The target is a 2Fe-2S iron-sulfur cluster-binding protein from Effusibacillus, possibly a single domain of it.

Target sequence: MKKSKVRIMPHNKSVEVRTGTMFLTAAILARVPLQHRCGGKGSCGTCKARIDSQFPLSSLTRWEERLLSQEEIGDGFRLSCQCRVTGESTLTVPESPLQRIVKQHLKPQ

Starting nanobody, numbered sequentially rather than by an antibody scheme: QVQLQESGGGLVQPGGSLRLSCAASGTGFYLKAMGWYRQAPGKERELVASIYSKGRTNYAESVEGRFTISRDNVKNTLYLQMNSLKPEDTAMYYCRDRYSESWGQGTQVTVSS

In silico complex, binder last:
Amino acid sequence: MKKSKVRIMPHNKSVEVRTGTMFLTAAILARVPLQHRCGGKGSCGTCKARIDSQFPLSSLTRWEERLLSQEEIGDGFRLSCQCRVTGESTLTVPESPLQRIVKQHLKPQ
Amino acid sequence: QVQLQESGGGLVQPGGSLRLSCAASGTGFYLKAMGWYRQAPGKERELVASIYSKGRTNYAESVEGRFTISRDNVKNTLYLQMNSLKPEDTAMYYCRDRYSESWGQGTQVTVSS
Repeated sequence: MKKSKVRIMPHNKSVEVRTGTMFLTAAILARVPLQHRCGGKGSCGTCKARIDSQFPLSSLTRWEERLLSQEEIGDGFRLSCQCRVTGESTLTVPESPLQRIVKQHLKPQ
Repeated sequence: QVQLQESGGGLVQPGGSLRLSCAASGTGFYLKAMGWYRQAPGKERELVASIYSKGRTNYAESVEGRFTISRDNVKNTLYLQMNSLKPEDTAMYYCRDRYSESWGQGTQVTVSS
């Protein structure tokens, strides 16, 4: 059974998962917050993240083509629930507003 | 339709240099995330380097510091400058839009005494 290391940034956490595991699942296993309002079905677009991999990534899904702009796609964003781990990879998640507030003390408007 | 043509491979001695080129035809090259991949006999195809539409680059650890990916959006061409070549760099090299199903025919790089 082949496992691959997924580094999750900016949190600098790593997990090993089976090849074929969704990147969203890797983030959940690493306990890194990543929105997935639709439960990983691809229909909501909230699981956006940058994905870099040592191996070819799966082709864009129809959900990704509809929910990501060409600029986002060209800058390396995928839906983490639509892209599977194929080898050593880095998943870069956006920092949530709540995480920023917690780190810098609560000063919301 | 994107059509890709790799060139620039060849036989070199260890420590030598090569520059690979990938000519892209079609529209929208400047918007695409592009990558160089390689496949050695008996191994899986792996990413060597990628360059995103805004210029951010990423390299496989095994080539970092020796290889440089670049793009020319006027000429619709992707480049890979390969310095300090080693026998383990021997492979068929492919360029690709990182997310399409298209592959070029590849260009062979052989590093041997």

Every structure and effect described here is a computational prediction, not a measurement.

The first trial, Y52L in the binder's CDR2, gives a predicted gain and becomes the incumbent. Tyr52 hydrogen-bonds to target Asp52 and lies against Gly74, Asp75 and Gly76, where a helix ends. Leucine keeps only the packing on Asp75 and Gly76. Nearby, binder Arg56 loses its hydrogen bond to the Asp75 backbone, while binder Lys54 settles against Asp75 and binder Arg98 reaches the backbone of target Ile51. The gain may come from these neighbors adjusting.

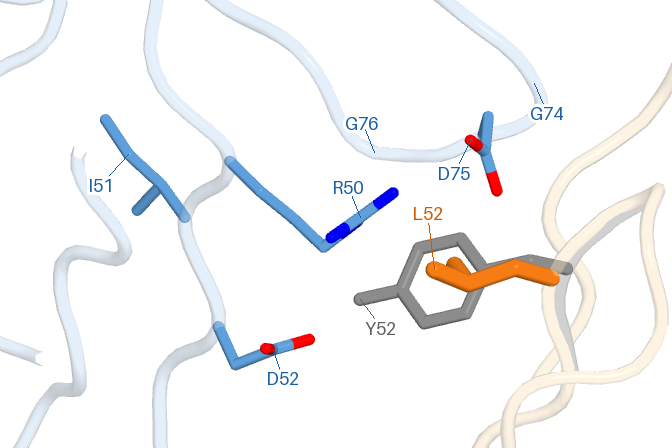
Y52L beside target Asp52 and Gly74 to Gly76, with the old side chain gray, the new one orange and target residues blue. These views use one predicted model apiece and draw its polar contacts as dashes; the text follows the consensus of the predictions, so the two can differ.

L52Y/N58H/R98L yields a large predicted gain and takes over as incumbent. Tyr52 recovers its original contacts, and His58 in CDR2 packs on target Asp52, which asparagine only grazed. In CDR3, Leu98 gives up arginine's bonds to target Ile51 and Asp52. Binder Arg56 now makes the salt bridge to Asp52 and regains the Asp75 backbone, so removing Arg98 may free the carboxylate for a better-placed partner. With the tyrosine restored, the advance over the start belongs to N58H and R98L, though their shares cannot be separated.

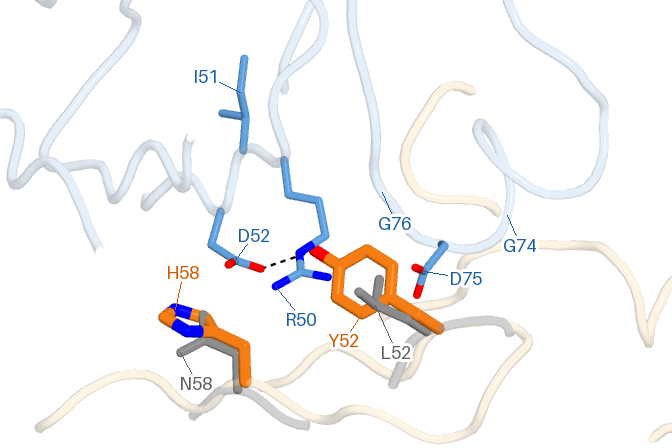
L52Y and N58H with target Arg50, Asp52 and Gly74 to Gly76.

L31F/S53D/E101S is predicted to be strongly deleterious. In CDR1, Leu31 brushes target Gln70 and Gly74, whereas phenylalanine finds no steady partner. Binder Asp53 keeps the main-chain hydrogen bond to Gly74 but loses serine's additional one, and it brings negative charge near target Glu71 and Asp75. In CDR3, Ser101 is probably too short to maintain glutamate's hydrogen bond to target Ser59. Any of these could contribute.

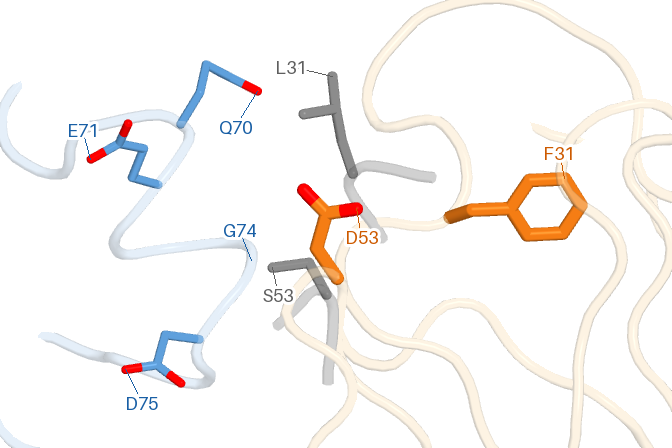
S53D and L31F near target Gln70, Glu71, Gly74 and Asp75.

Y52N/Y99Q brings a large predicted loss, and the nanobody can no longer be placed reliably. In the incumbent, Tyr99 of CDR3 rests on target Leu60, Ile73 and Arg78, a largely hydrophobic patch well suited to a ring. Replacing both tyrosines with smaller amides plausibly removes too much packing surface.

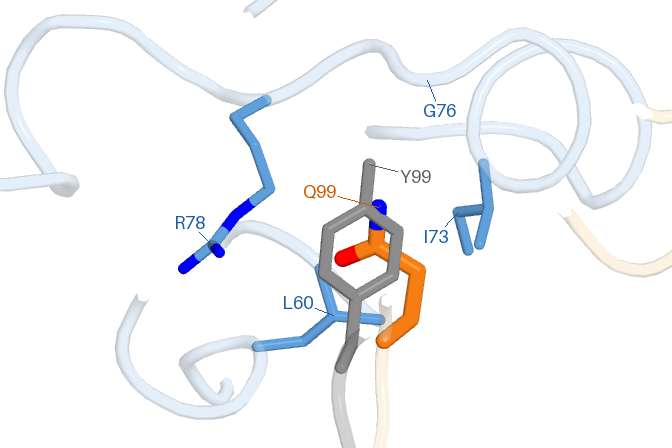
Y99Q with target Leu60, Ile73, Gly76 and Arg78.

L98V/Y99K also underperforms badly in silico. Binder Val98 loses leucine's marginal contact with target Leu57, and Lys99 retains only Leu60 of the tyrosine's partners. A flexible cation seems a poor substitute for a ring beside target Arg78, although the valine may share the blame.

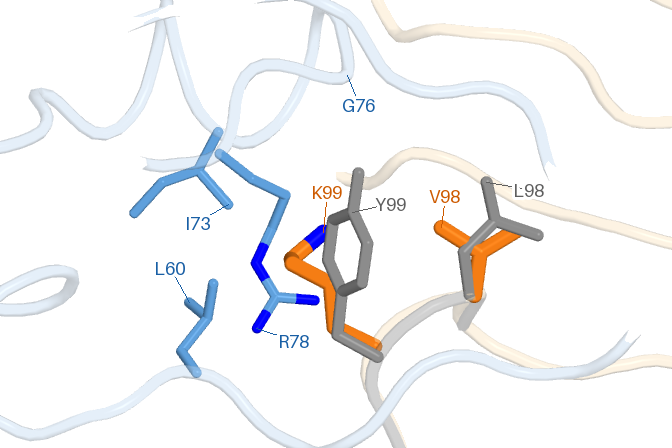
Y99K and L98V near target Leu60, Ile73 and Arg78.

Y52R/R56V/Y99E is predicted to destabilize the complex severely, leaving no trustworthy binding mode to inspect. The changes remove both tyrosines and the arginine that links target Asp52 to the Asp75 backbone. They also put a carboxylate where the binder faced Leu60 and Ile73, which is likely unfavorable.

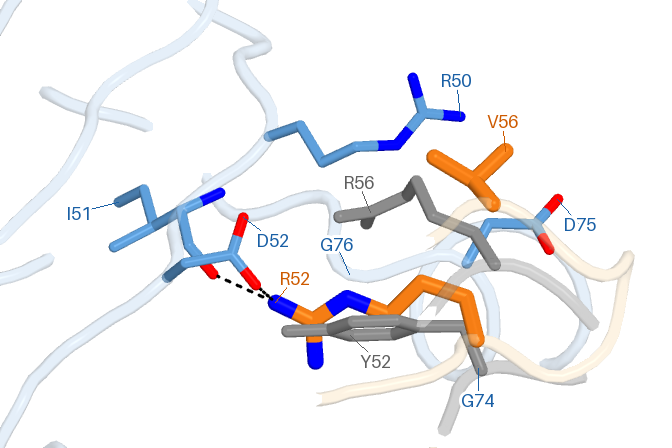
Y52R and R56V with target Arg50, Asp52 and Gly74 to Gly76.

Another large predicted loss follows from Y52Q/R96N/Y99E, again with the binder's position uncertain. Arg96 in CDR3 only skims target Pro56 in the incumbent, so the missing rings are the more obvious suspects, but the trial does not isolate them.

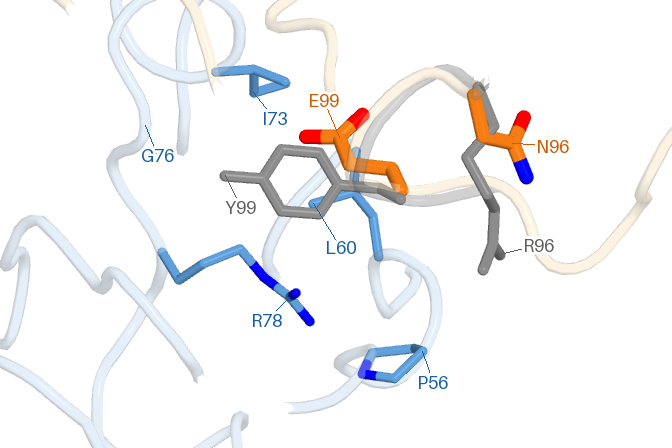
Y99E and R96N, laid onto the incumbent's pose, with target Pro56, Leu60, Ile73 and Arg78.

S53Q/R56L is predicted to be highly deleterious. Binder Gln53 keeps the main-chain bond to target Gly74 but not serine's extra hydrogen bond. Leu56 still packs on target Arg50, yet cannot bond to Asp52 or the Asp75 backbone, and binder Tyr52 slips off Gly74. Neither a new salt bridge from binder Lys54 to Asp75 nor relief of the like-charge pairing with Arg50 appears to compensate.

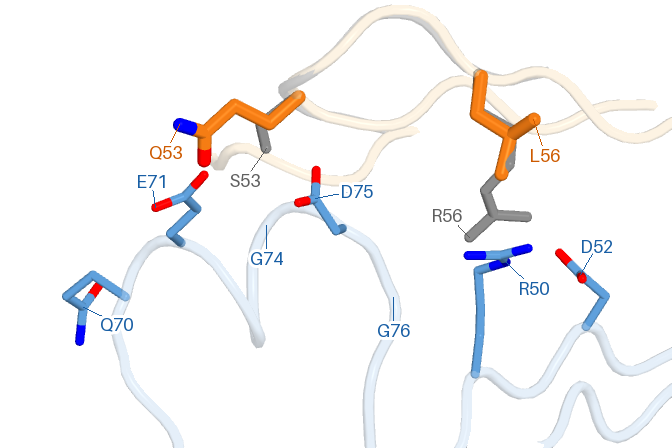
S53Q and R56L with target Arg50, Asp52, Gly74 and Asp75.

Y52Q alone produces a large predicted loss. Glutamine packs only on target Asp75, giving up Gly74, Gly76 and the hydrogen bond to Asp52. Glycines leave the backbone exposed, and a flat ring can cover it. Since leucine also retained Gly76 and was beneficial in the starting background, nonpolar coverage may matter more here than the hydroxyl.

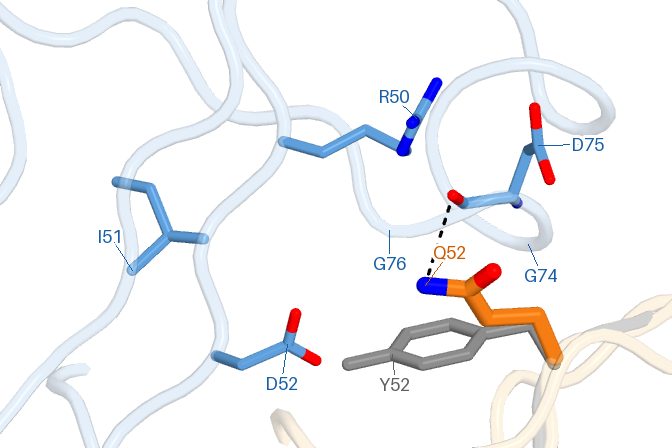
Y52Q against target Asp52 and Gly74 to Gly76.

With L98P, the design underperforms by a wide margin in silico. Both residues make only glancing contact with target Leu57, so the contacts do not explain the result. Proline may distort the CDR3 backbone that presents the adjacent Tyr99.

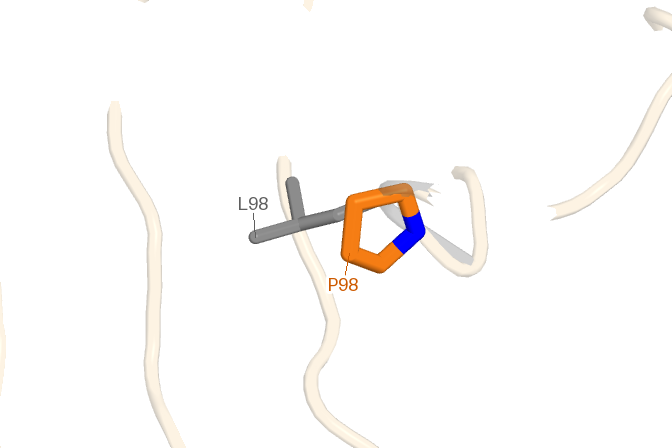
L98P in the binder, with no target residue close enough to be drawn.

M34L/S53R is predicted to be beneficial and becomes the new incumbent. Arg53 preserves the main-chain bond to target Gly74, forms a salt bridge with Asp75, and both packs on Glu71 and hydrogen-bonds to its backbone. Binder Lys54 gives up its own salt bridge to Glu71. A long cation suits this acidic helix, whereas aspartate and glutamine at position 53 appeared in losing variants. Position 34 in CDR1 has no steady target contact before or after, making the arginine the likelier source, though an internal effect of Leu34 remains possible.

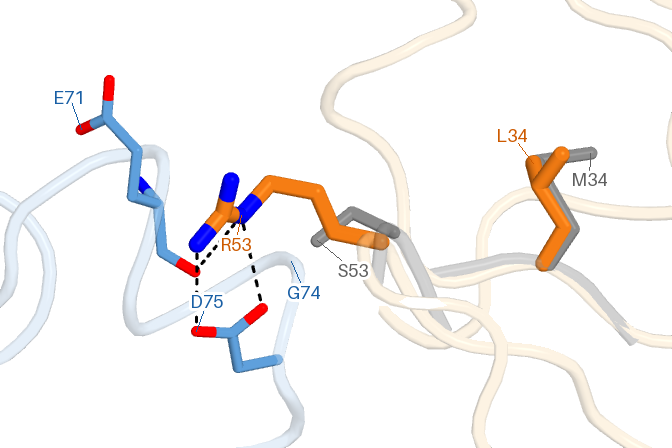
S53R and M34L with target Glu71, Gly74 and Asp75.

Y52P/Y99F is predicted to destabilize the complex greatly, and no dependable arrangement emerges. Phenylalanine keeps a ring for target Leu60 and Ile73, while proline removes the ring at binder position 52 and constrains CDR2. Proline seems the harsher change, so this says little about whether Tyr99 needs its hydroxyl.

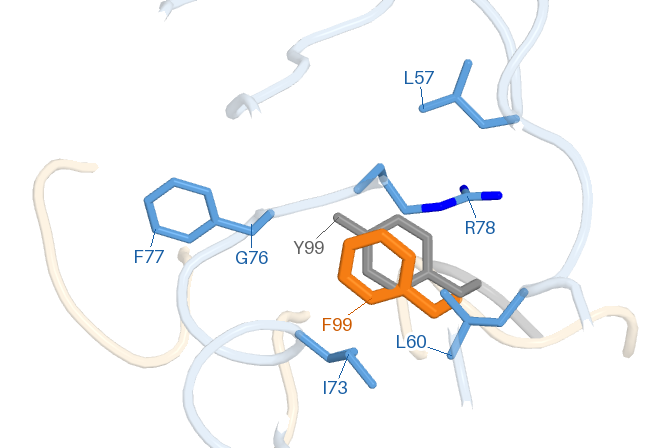
Y99F, laid onto the incumbent's pose, with target Leu57, Leu60, Ile73 and Arg78.

For K32Y/E101D, the predicted loss is large. Lys32 in CDR1 hardly reaches target Gly74, whereas Tyr32 packs on Leu60, Gln70 and Ile73, partly the patch that binder Tyr99 uses. The shorter Asp101 lets go of target Ser59. The whole binder shifts, with its Ala33 leaving Gly74 and its framework Glu44 and Glu46 leaving Phe55. The new packing apparently comes at the expense of the existing fit.

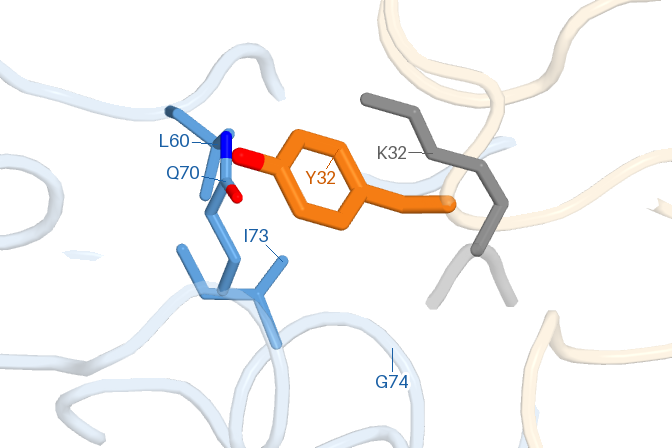
K32Y with target Leu60, Gln70, Ile73 and Gly74.

The single change R56K is predicted to be sharply deleterious. Lysine remains near the like charge of target Arg50 but loses the packing on it, the salt bridge to Asp52 and the hydrogen bond to the Asp75 backbone. Binder Tyr52 also comes off Gly74. Charge alone is evidently insufficient, probably because arginine's flat guanidinium can engage several partners at once.

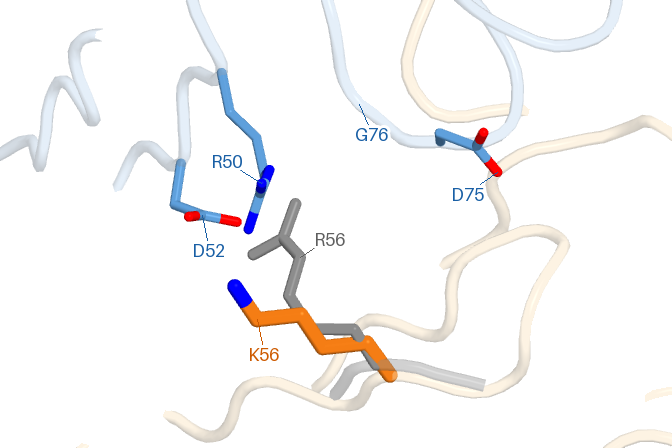
R56K among target Arg50, Asp52, Asp75 and Gly76.

Y52M/H58Y/R96N falls far short of the incumbent, a large predicted loss. Binder Met52, like glutamine before it, packs only on target Asp75, so a nonpolar side chain is not enough in itself. Tyr58 contacts target Gln54 instead of Asp52, and Asn96 loses arginine's faint contact with Pro56. The framework contacts with target Phe55 disappear too, suggesting that the disturbance spreads beyond CDR2.

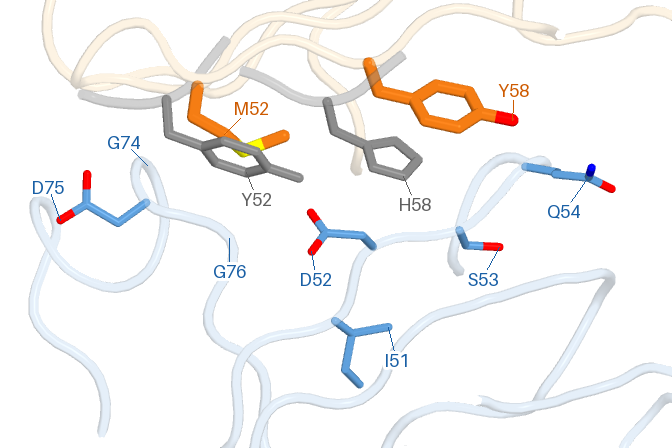
Y52M and H58Y with target Asp52, Gln54 and Gly74 to Gly76.

A33Q/R56I/H58Y heavily underperforms in silico and cannot be positioned with confidence. Ala33 in CDR1 sits against target Gly74, where glutamine may not fit. Isoleucine cannot reproduce the polar bonds of binder Arg56, and His58, another partner of target Asp52, is replaced at the same time.

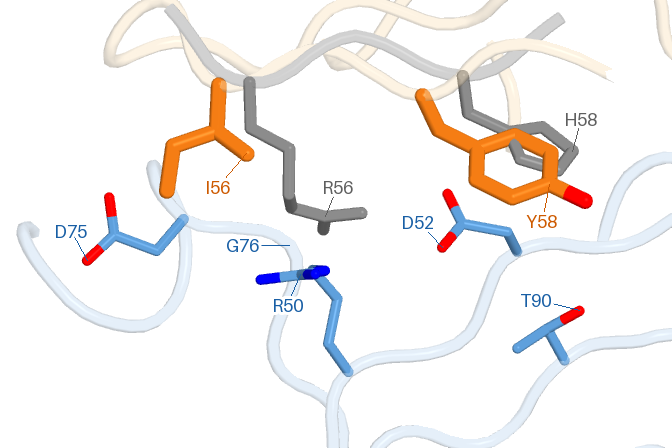
R56I and H58Y near target Arg50, Asp52 and Asp75.

The best design is therefore the incumbent from the eleventh trial. It carries M34L/S53R/N58H/R98L relative to the start, a large predicted gain overall, and its interface is modelled with confidence.

Final sequence: QVQLQESGGGLVQPGGSLRLSCAASGTGFYLKALGWYRQAPGKERELVASIYRKGRTHYAESVEGRFTISRDNVKNTLYLQMNSLKPEDTAMYYCRDLYSESWGQGTQVTVSS

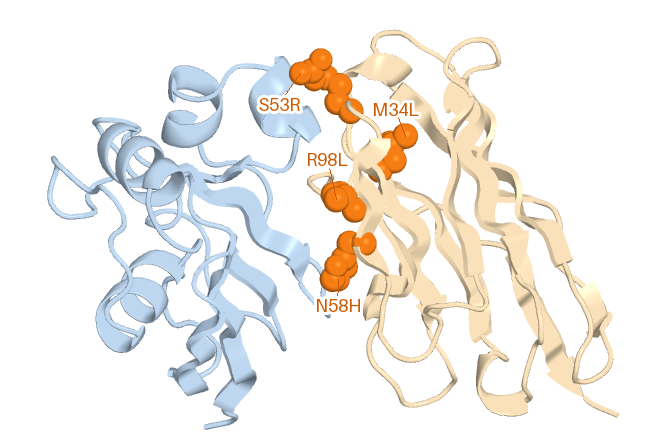
The final complex, with the target pale blue, the binder pale orange and side chains that differ from the start shown as orange spheres.

The predictions favor a binder whose CDR2 spans target Asp52 and the acidic helix from Glu71 to Asp75. Position 56 has the clearest requirement, an arginine joining Asp52 to the Asp75 backbone. Position 52 needs a side chain that covers the glycine-rich end of the helix: tyrosine in the best design, although leucine outperformed it in the starting background. Arg53 facing Glu71 and Asp75, His58 against Asp52 and Leu98 in place of arginine are also favored, each on the evidence of combined changes.

In CDR3, the predictions favor keeping Tyr99 on target Leu60, Ile73 and Arg78, and Glu101 within reach of Ser59, though neither was changed alone. The binder's small Ala33 fits against Gly74, and its framework completes the interface, with Tyr37 and Trp103 on target Pro56, Glu44 and Glu46 on Phe55, and Leu47 bonded to the Gln54 backbone. The predictions argue most directly against lysine at binder position 56, glutamine at 52 and proline at 98, and more tentatively against acid at 53, polar or charged replacements at 99 and added bulk in CDR1.